A helical minibinder against SsgA

A tyrosine in a loop of SsgA, a sporulation and cell division protein, is the landmark of this site, offering both an aromatic ring and a hydroxyl. Around it lie a strand, some acidic loops and a leucine-rich C-terminal helix. The structures and binding effects discussed here all come from computation, and none has been measured.

The target sequence is MRPSKVAITGLPVQLLLSPGAVLMPLRMDLAYDPGDPYAVRVLFTYPDTRRTVEWIMGRDLLAAGMAEPAGEGDVRIWPARTAARDAVHIRLSGLTGTALFEAPAEEIAAFLRATEAVVPSGTESRHLDMGALLTHLLAEG

The starting binder, 68 residues with three helices, is SLIYRYLARFFRSPEDLRYLREQVRELRDRIRRLRRADGGDDGVAELKALIAALFDEVAAPTFNPPPQ

Predicted structure:
Amino acid sequence: MRPSKVAITGLPVQLLLSPGAVLMPLRMDLAYDPGDPYAVRVLFTYPDTRRTVEWIMGRDLLAAGMAEPAGEGDVRIWPARTAARDAVHIRLSGLTGTALFEAPAEEIAAFLRATEAVVPSGTESRHLDMGALLTHLLAEG
Amino acid sequence: SLIYRYLARFFRSPEDLRYLREQVRELRDRIRRLRRADGGDDGVAELKALIAALFDEVAAPTFNPPPQ
């Protein structure tokens, strides 16, 4: 019996187009597959074109960013308070530039708790074939 | 390598990807040295733990590619 996949779809998020002024609404999906236990798949969907952009980020990185600023590379995450509700900021840097997203903290925290129930932090390696990874690594020149 | 391809999905920048390649190479070199020093089945478990430690490190909030 396989552990269940976890997903949340259609979260309303805002893309911050300029410092402090312009917001563009998007949809965000989060997915976690126990067979890829370190990763959270993040899918952004643009409303007008239905264009999608996918990112992979560490579950632990996302979790840490919910509490305090986390990440030093392409993915940086930190908590934010807004007048309406608690949020998290997600800064994504790629070859074509940097984007800053504001996402709902409560729903992301619930998603992460559900992933912990399926694969507790610290047990991720049990869901990977480490023997195959070792064999392949040693076969390299 | 399979480990590199698996972990590279977490990164986009050439600098981060180069750093990851270095980390995987260092892991391979360390594993080869340890395998030569210890050929037992207990050694295999330790080698698997080193791979798991890299995965933990790459997913961690403190994974720090070199500046610039």
């Amino acid at each position: 019996m396989r552990p269940s996949k976890v997903a949340i779809t259609g979260l309303p998020v805002q893309l911050l187009l300029s410092p402090g002024a312009v917001l563009m609404p998007l949809r965000m999906d989060l997915a976690y597959d126990p067979g890829d236990p370190y990763a959270v798949r993040v899918l952004f969907t643009y409303p007008d074109t239905r264009r999608t952009v996918e990112w992979i980020m560490g579950r632990d990185l996302l979790a840490a960013g919910m509490a305090e600023p986390a990440g030093e590379g392409d993915v940086r995450i930190w908590p934010a308070r807004t007048a309406a509700r608690d949020a998290v900021h997600i800064r994504l840097s790629g070859l074509t530039g940097t984007a800053l997203f504001e996402a709902p903290a409560e729903e992301i925290a619930a998603f992460l708790r559900a992933t912990e129930a399926v694969v507790p932090s610290g047990t991720e390696s049990r869901h990977l074939d480490m023997g195959a990874l070792l064999t392949h690594l040693l076969a390299e020149g | 390598s399979l480990i590199y391809r698996y972990l590279a999905r977490f990164f986009r920048s050439p600098e981060d990807l180069r750093y990851l390649r270095e980390q995987v190479r260092e892991l391979r070199d360390r594993i080869r040295r340890l395998r030569r020093a210890d050929g037992g089945d207990d050694g295999v478990a330790e080698l698997k733990a080193l791979i798991a430690a890299l995965f933990d490190e790459v997913a961690a909030p403190t994974f720090n590619p070199p500046p610039q």

That tyrosine is target Tyr38, and binder Phe10, Phe55 and Ala59 gather around it. All three binder helices also meet the target's C-terminal helix. Each step makes one edit to the incumbent, the best design so far, and is judged against it.

A59G gives a large predicted loss. Binder Ala59, in helix 3, rests against target Tyr38, and with glycine the binder has no reliable placement. Removing the methyl probably costs both packing and helical stability.

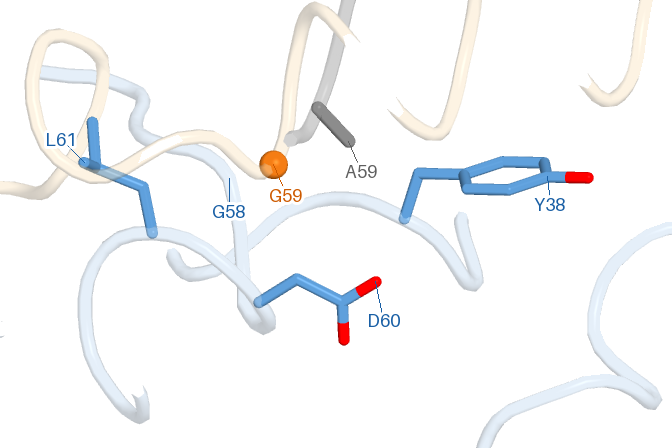
A59G is overlaid on the earlier pose near target Tyr38 and Leu61, with the old side chain gray, the new one orange and target residues blue. Dashes in these pictures mark polar contacts in a single prediction; the discussion ignores those that don't recur across predictions.

S1R is predicted to destabilize the complex severely. The binder's N-terminal serine lies against target Glu140, so arginine might seem a natural partner, yet no convincing complex forms. The contacts do not explain why.

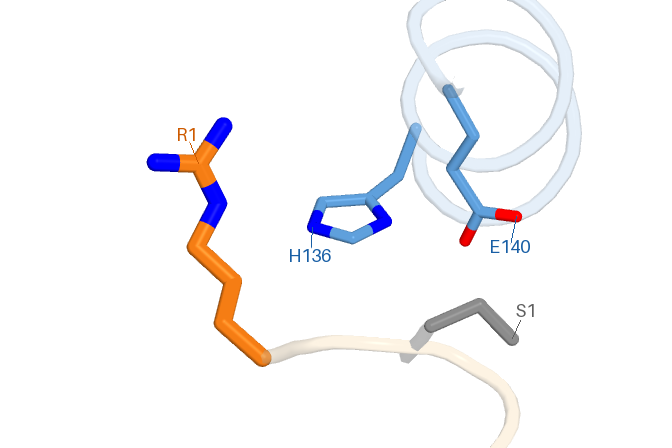
S1R is superimposed on the earlier pose beside target His136 and Glu140.

With R28W, the modelled interaction gets much weaker. Binder Arg28, in helix 2, lies along target Leu137 and forms a salt bridge with Glu140. Tryptophan leaves the docking uncertain, perhaps because a rigid ring cannot replace a flexible chain with a charged tip.

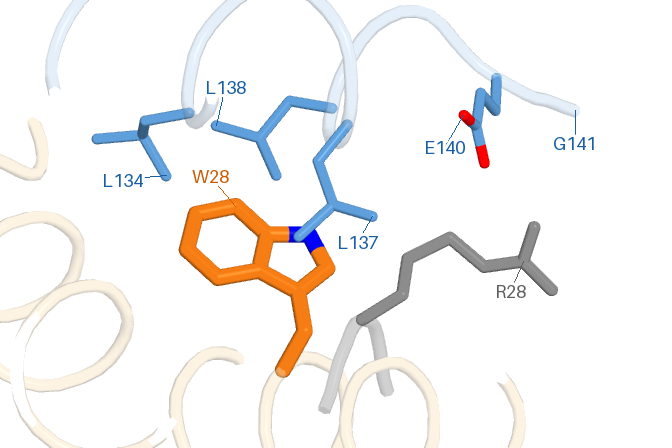
R28W is laid onto the earlier pose near target Leu137, Glu140 and Gly141.

L47P brings a large predicted loss. Binder Leu47 touches target Leu134 from helix 3, and the proline variant finds no settled position. Proline lacks the amide hydrogen a helix needs, so distortion of the backbone is the likely cause.

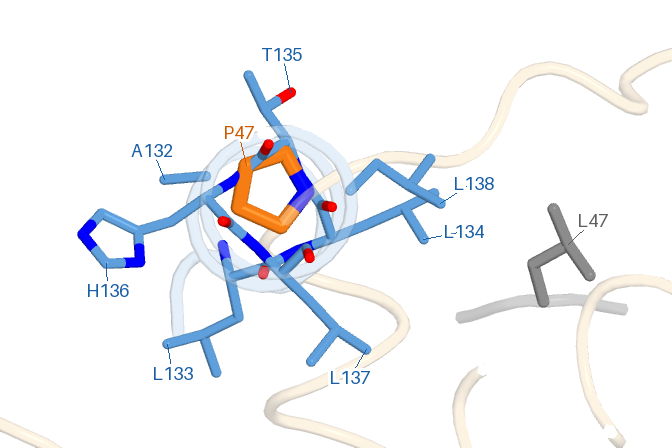
L47P is placed on the earlier pose alongside target Leu133, Leu134 and Leu137.

L47A yields a predicted gain and becomes the incumbent. Alanine still reaches target Leu134, and binder Ser1 acquires a backbone hydrogen bond to target Glu140. Taken with proline, this suggests that the position needs a sound helix more than a large side chain.

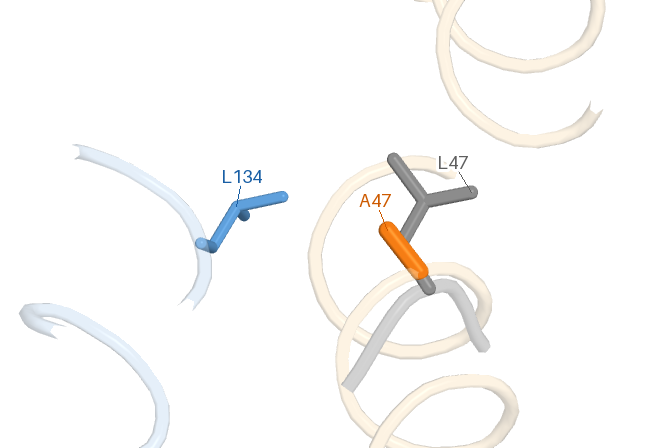
L47A is shown with target Leu134.

F10L leaves the predicted binding about the same and is not kept. Binder Phe10, in helix 1, spreads over target Tyr38, Ala39, Ile56, Met57 and Gly58, whereas leucine meets only Met57. Binder Ser1 also loses its hydrogen bond to Glu140, while binder Arg12 gains packing against target Asp74. The ring's broad footprint is apparently dispensable.

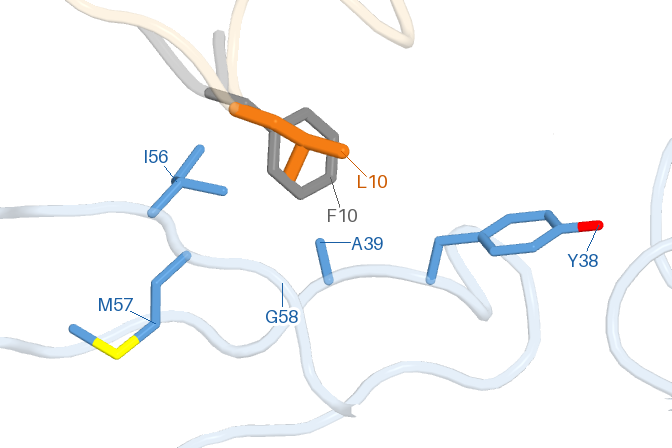
F10L appears among target Tyr38, Ala39, Ile56, Met57 and Gly58.

R35E makes the modelled interaction far weaker. Binder Arg35, in helix 2, only grazes target Leu138, yet the glutamate variant cannot be docked with confidence. So marginal a contact hardly explains this, though negative charge may be unwelcome near the target's acidic C-terminus.

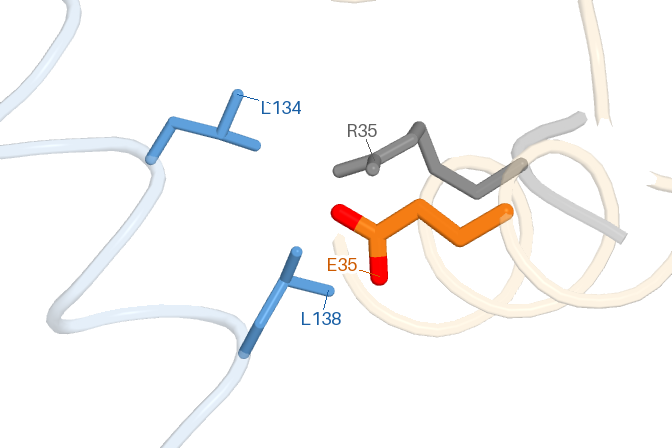
R35E is overlaid on the earlier pose near target Leu134 and Leu138.

F10I produces a predicted loss. Of the phenylalanine's target partners, isoleucine retains Met57 and Gly58. Elsewhere, binder Ser1 lets go of target Glu140, and binder Tyr6 loses its hydrogen bond to target Asp36. Since leucine is tolerated with less contact, the trouble may be isoleucine's beta branching, which suits a helix less well.

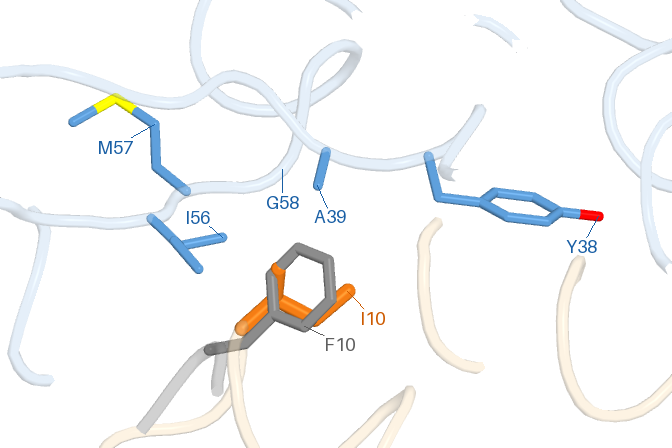
F10I is drawn with target Tyr38, Ile56, Met57 and Gly58.

D56P is predicted to destabilize the complex greatly. Binder Asp56 hydrogen-bonds to target Tyr38, despite sitting near the like charge of target Glu124. With proline, no dependable binding mode emerges. It removes the hydrogen-bonding group and probably bends helix 3, and this step cannot separate those effects.

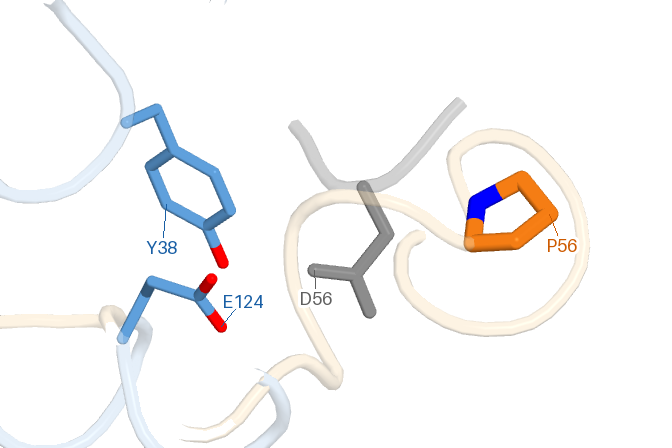
D56P is superimposed on the earlier pose with target Tyr38 and Glu124.

R35L is predicted to stabilize the complex and joins L47A in the incumbent. Leucine, like arginine, merely brushes target Leu138, and binder Tyr6 slips off target Leu128, so added contact is not the explanation. A neutral, helix-favoring residue may simply suit this hydrophobic margin better than either arginine or glutamate.

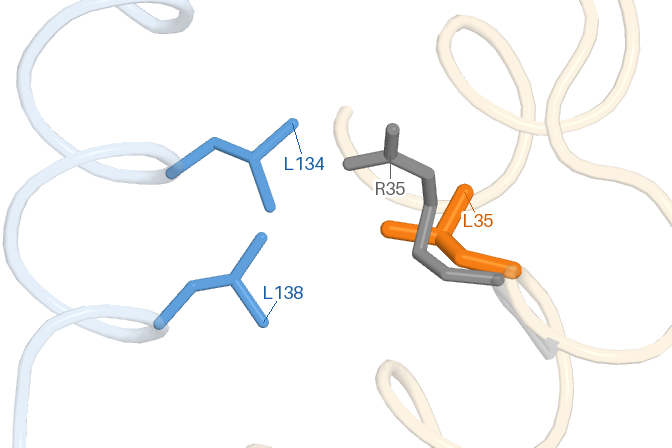
R35L is shown beside target Leu134 and Leu138.

R12M makes no appreciable difference to the prediction, and the incumbent stands. In the binder's loop after helix 1, methionine preserves arginine's packing against target Trp55 and Asp74, as well as the main-chain hydrogen bond to Asp74. Only the bond to the backbone of target Glu54 goes, and it seems to matter little.

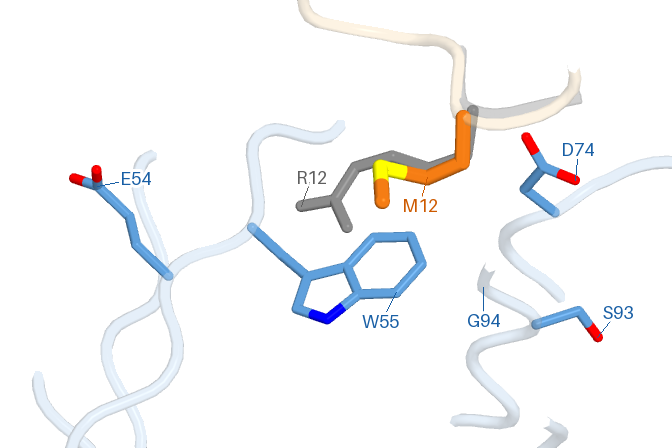
R12M appears with target Glu54, Trp55 and Asp74.

For F55W, the result is a large predicted loss. Binder Phe55, in helix 3, nestles among target Tyr38, Leu128 and Leu133. Tryptophan leaves the complex poorly defined, plausibly because the indole is too big for that space.

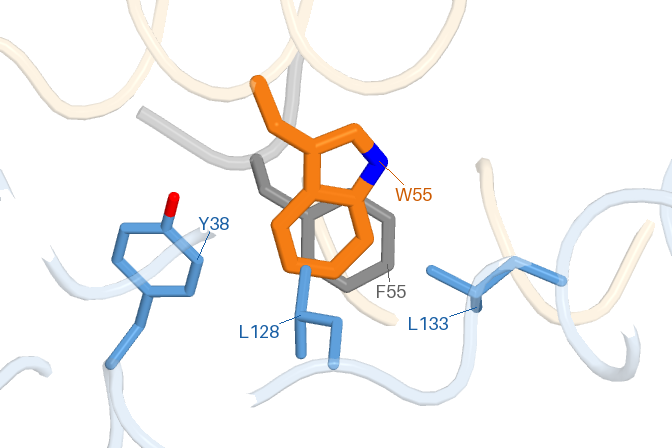
F55W is drawn among target Tyr38, Leu128 and Leu133.

R28I weakens the modelled interaction sharply. In this incumbent, binder Arg28 leans on target Leu137 without its earlier salt bridge, yet isoleucine, like tryptophan, gives no trustworthy arrangement. That bridge alone is therefore unlikely to explain the preference for arginine, whose reach and charge near the target's C-terminus may both count.

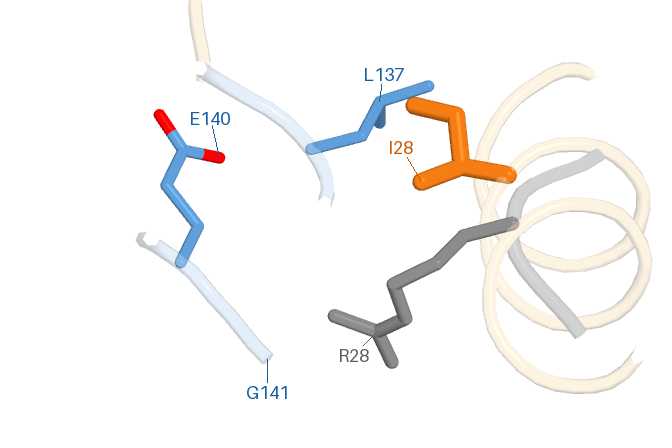
R28I is shown near target Leu137, Glu140 and Gly141.

A59S is essentially neutral in the prediction, so alanine stays. Serine sits against target Tyr38 just as alanine does. Set beside glycine, this suggests that a small side chain is enough, provided there is one.

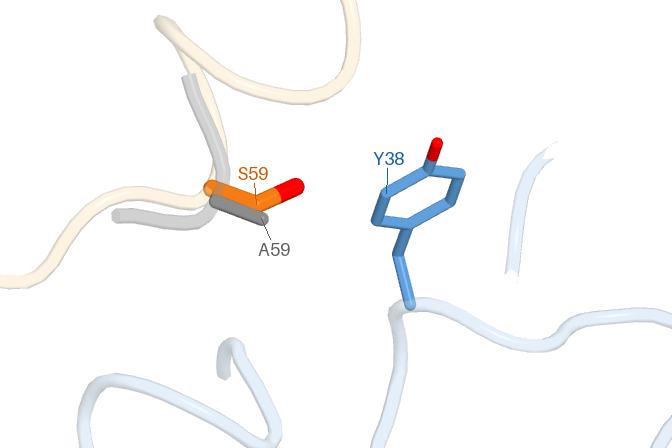
A59S appears next to target Tyr38.

With P61G, the modelled interaction gets stronger, and the edit is carried forward. Binder Pro61, in the loop after helix 3, contacts target Asp60, Leu61 and Ala64, while glycine only skims target Leu61, Gly71 and Glu72. Binder Ala59 now makes a backbone-to-backbone hydrogen bond with Leu61, although binder Asp56 loses its bond to target Tyr38. Glycine's flexibility may let the main chains pair in a way that outweighs the lost contacts.

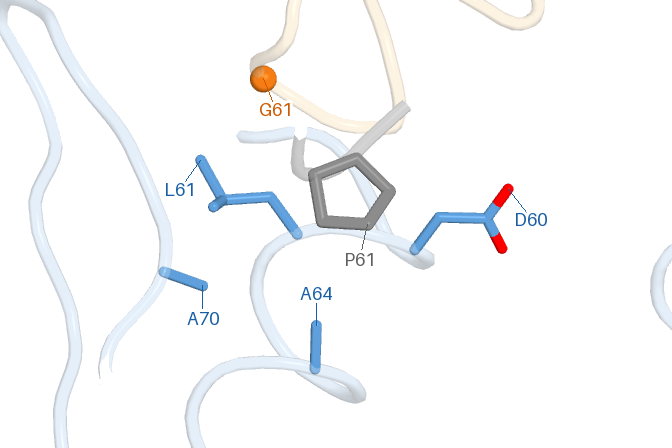
P61G is drawn with target Asp60, Leu61 and Ala64.

S13A leaves the predicted stability roughly unchanged and is not adopted. This binder loop residue hydrogen-bonds to target Asp74 through its backbone, which alanine can do as well as serine.

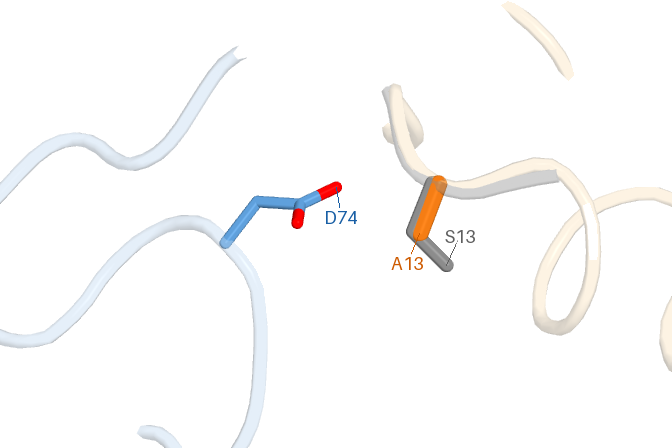
S13A is shown beside target Asp74.

Y6Q brings neither a clear predicted gain nor a loss, so tyrosine remains. By now binder Tyr6, in helix 1, has no persistent contact with the target, and glutamine scarcely reaches target Asp36. There seems to be little at stake either way.

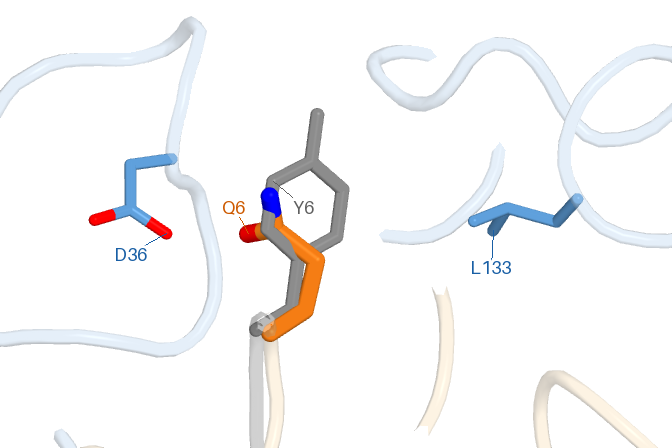
Y6Q appears with target Asp36 and Leu133.

F55V is predicted to destabilize the complex. Valine holds on to target Tyr38 but falls short of Leu128 and Leu133, and binder Ile3 leaves target Leu137. Binder Tyr6 and Pro14 pick up target Leu128 and Leu95 respectively, and binder Asp56 regains its bond to Tyr38, without making up the difference. Valine appears to underfill the space that tryptophan may overfill.

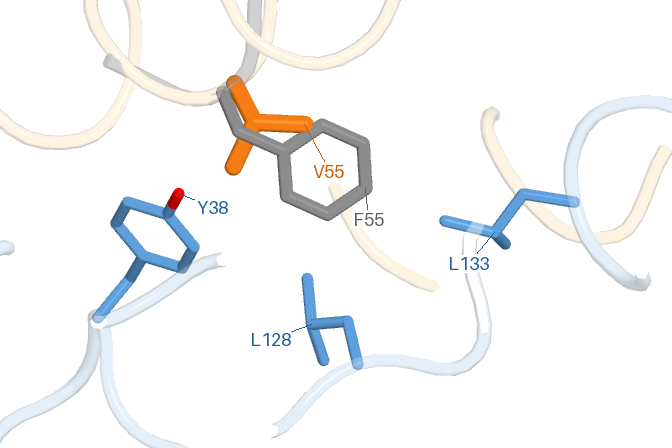
F55V is drawn among target Tyr38, Leu128 and Leu133.

The best design overall is R35L+L47A+P61G, a large predicted gain over the start with a confidently modelled interface. Its sequence is SLIYRYLARFFRSPEDLRYLREQVRELRDRIRRLLRADGGDDGVAEAKALIAALFDEVAAGTFNPPPQ

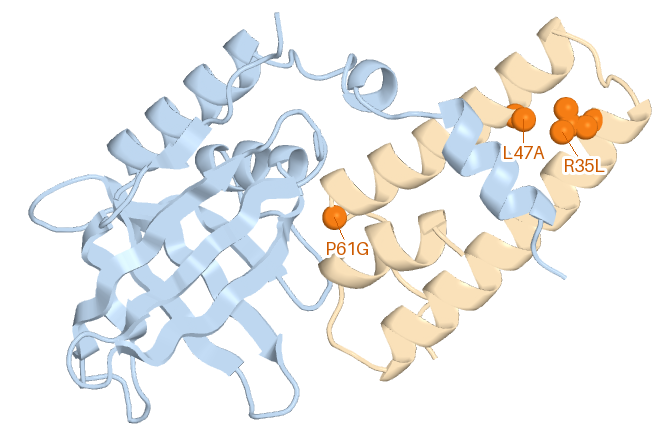
The whole final complex shows the target in pale blue and the binder in pale orange, with R35L+L47A+P61G marked by orange spheres.

The predictions favor a binder that covers both target Tyr38 and the C-terminal helix. Between them, binder position 55 does best with phenylalanine, while position 59 wants a small side chain against the tyrosine, alanine or serine. Binder position 10 accepts phenylalanine or leucine over the target strand. Along the target helix, the preferred binder residues are arginine at 28, leucine at 35 and alanine at 47. Binder Leu2, Ile3, Leu27, Ile31 and Ile51 supply further hydrophobic packing there, and binder Arg9 pairs with target Asp36, though none of these is tested.

At the binder's edges, the predictions favor glycine over proline at 61 and serine over arginine at 1, and they tolerate the substitutions tried at 6, 12 and 13. They argue against proline within helix 3, glycine at 59, glutamate at 35, isoleucine at 10, a hydrophobic replacement for Arg28, and a side chain at 55 much larger or smaller than phenylalanine.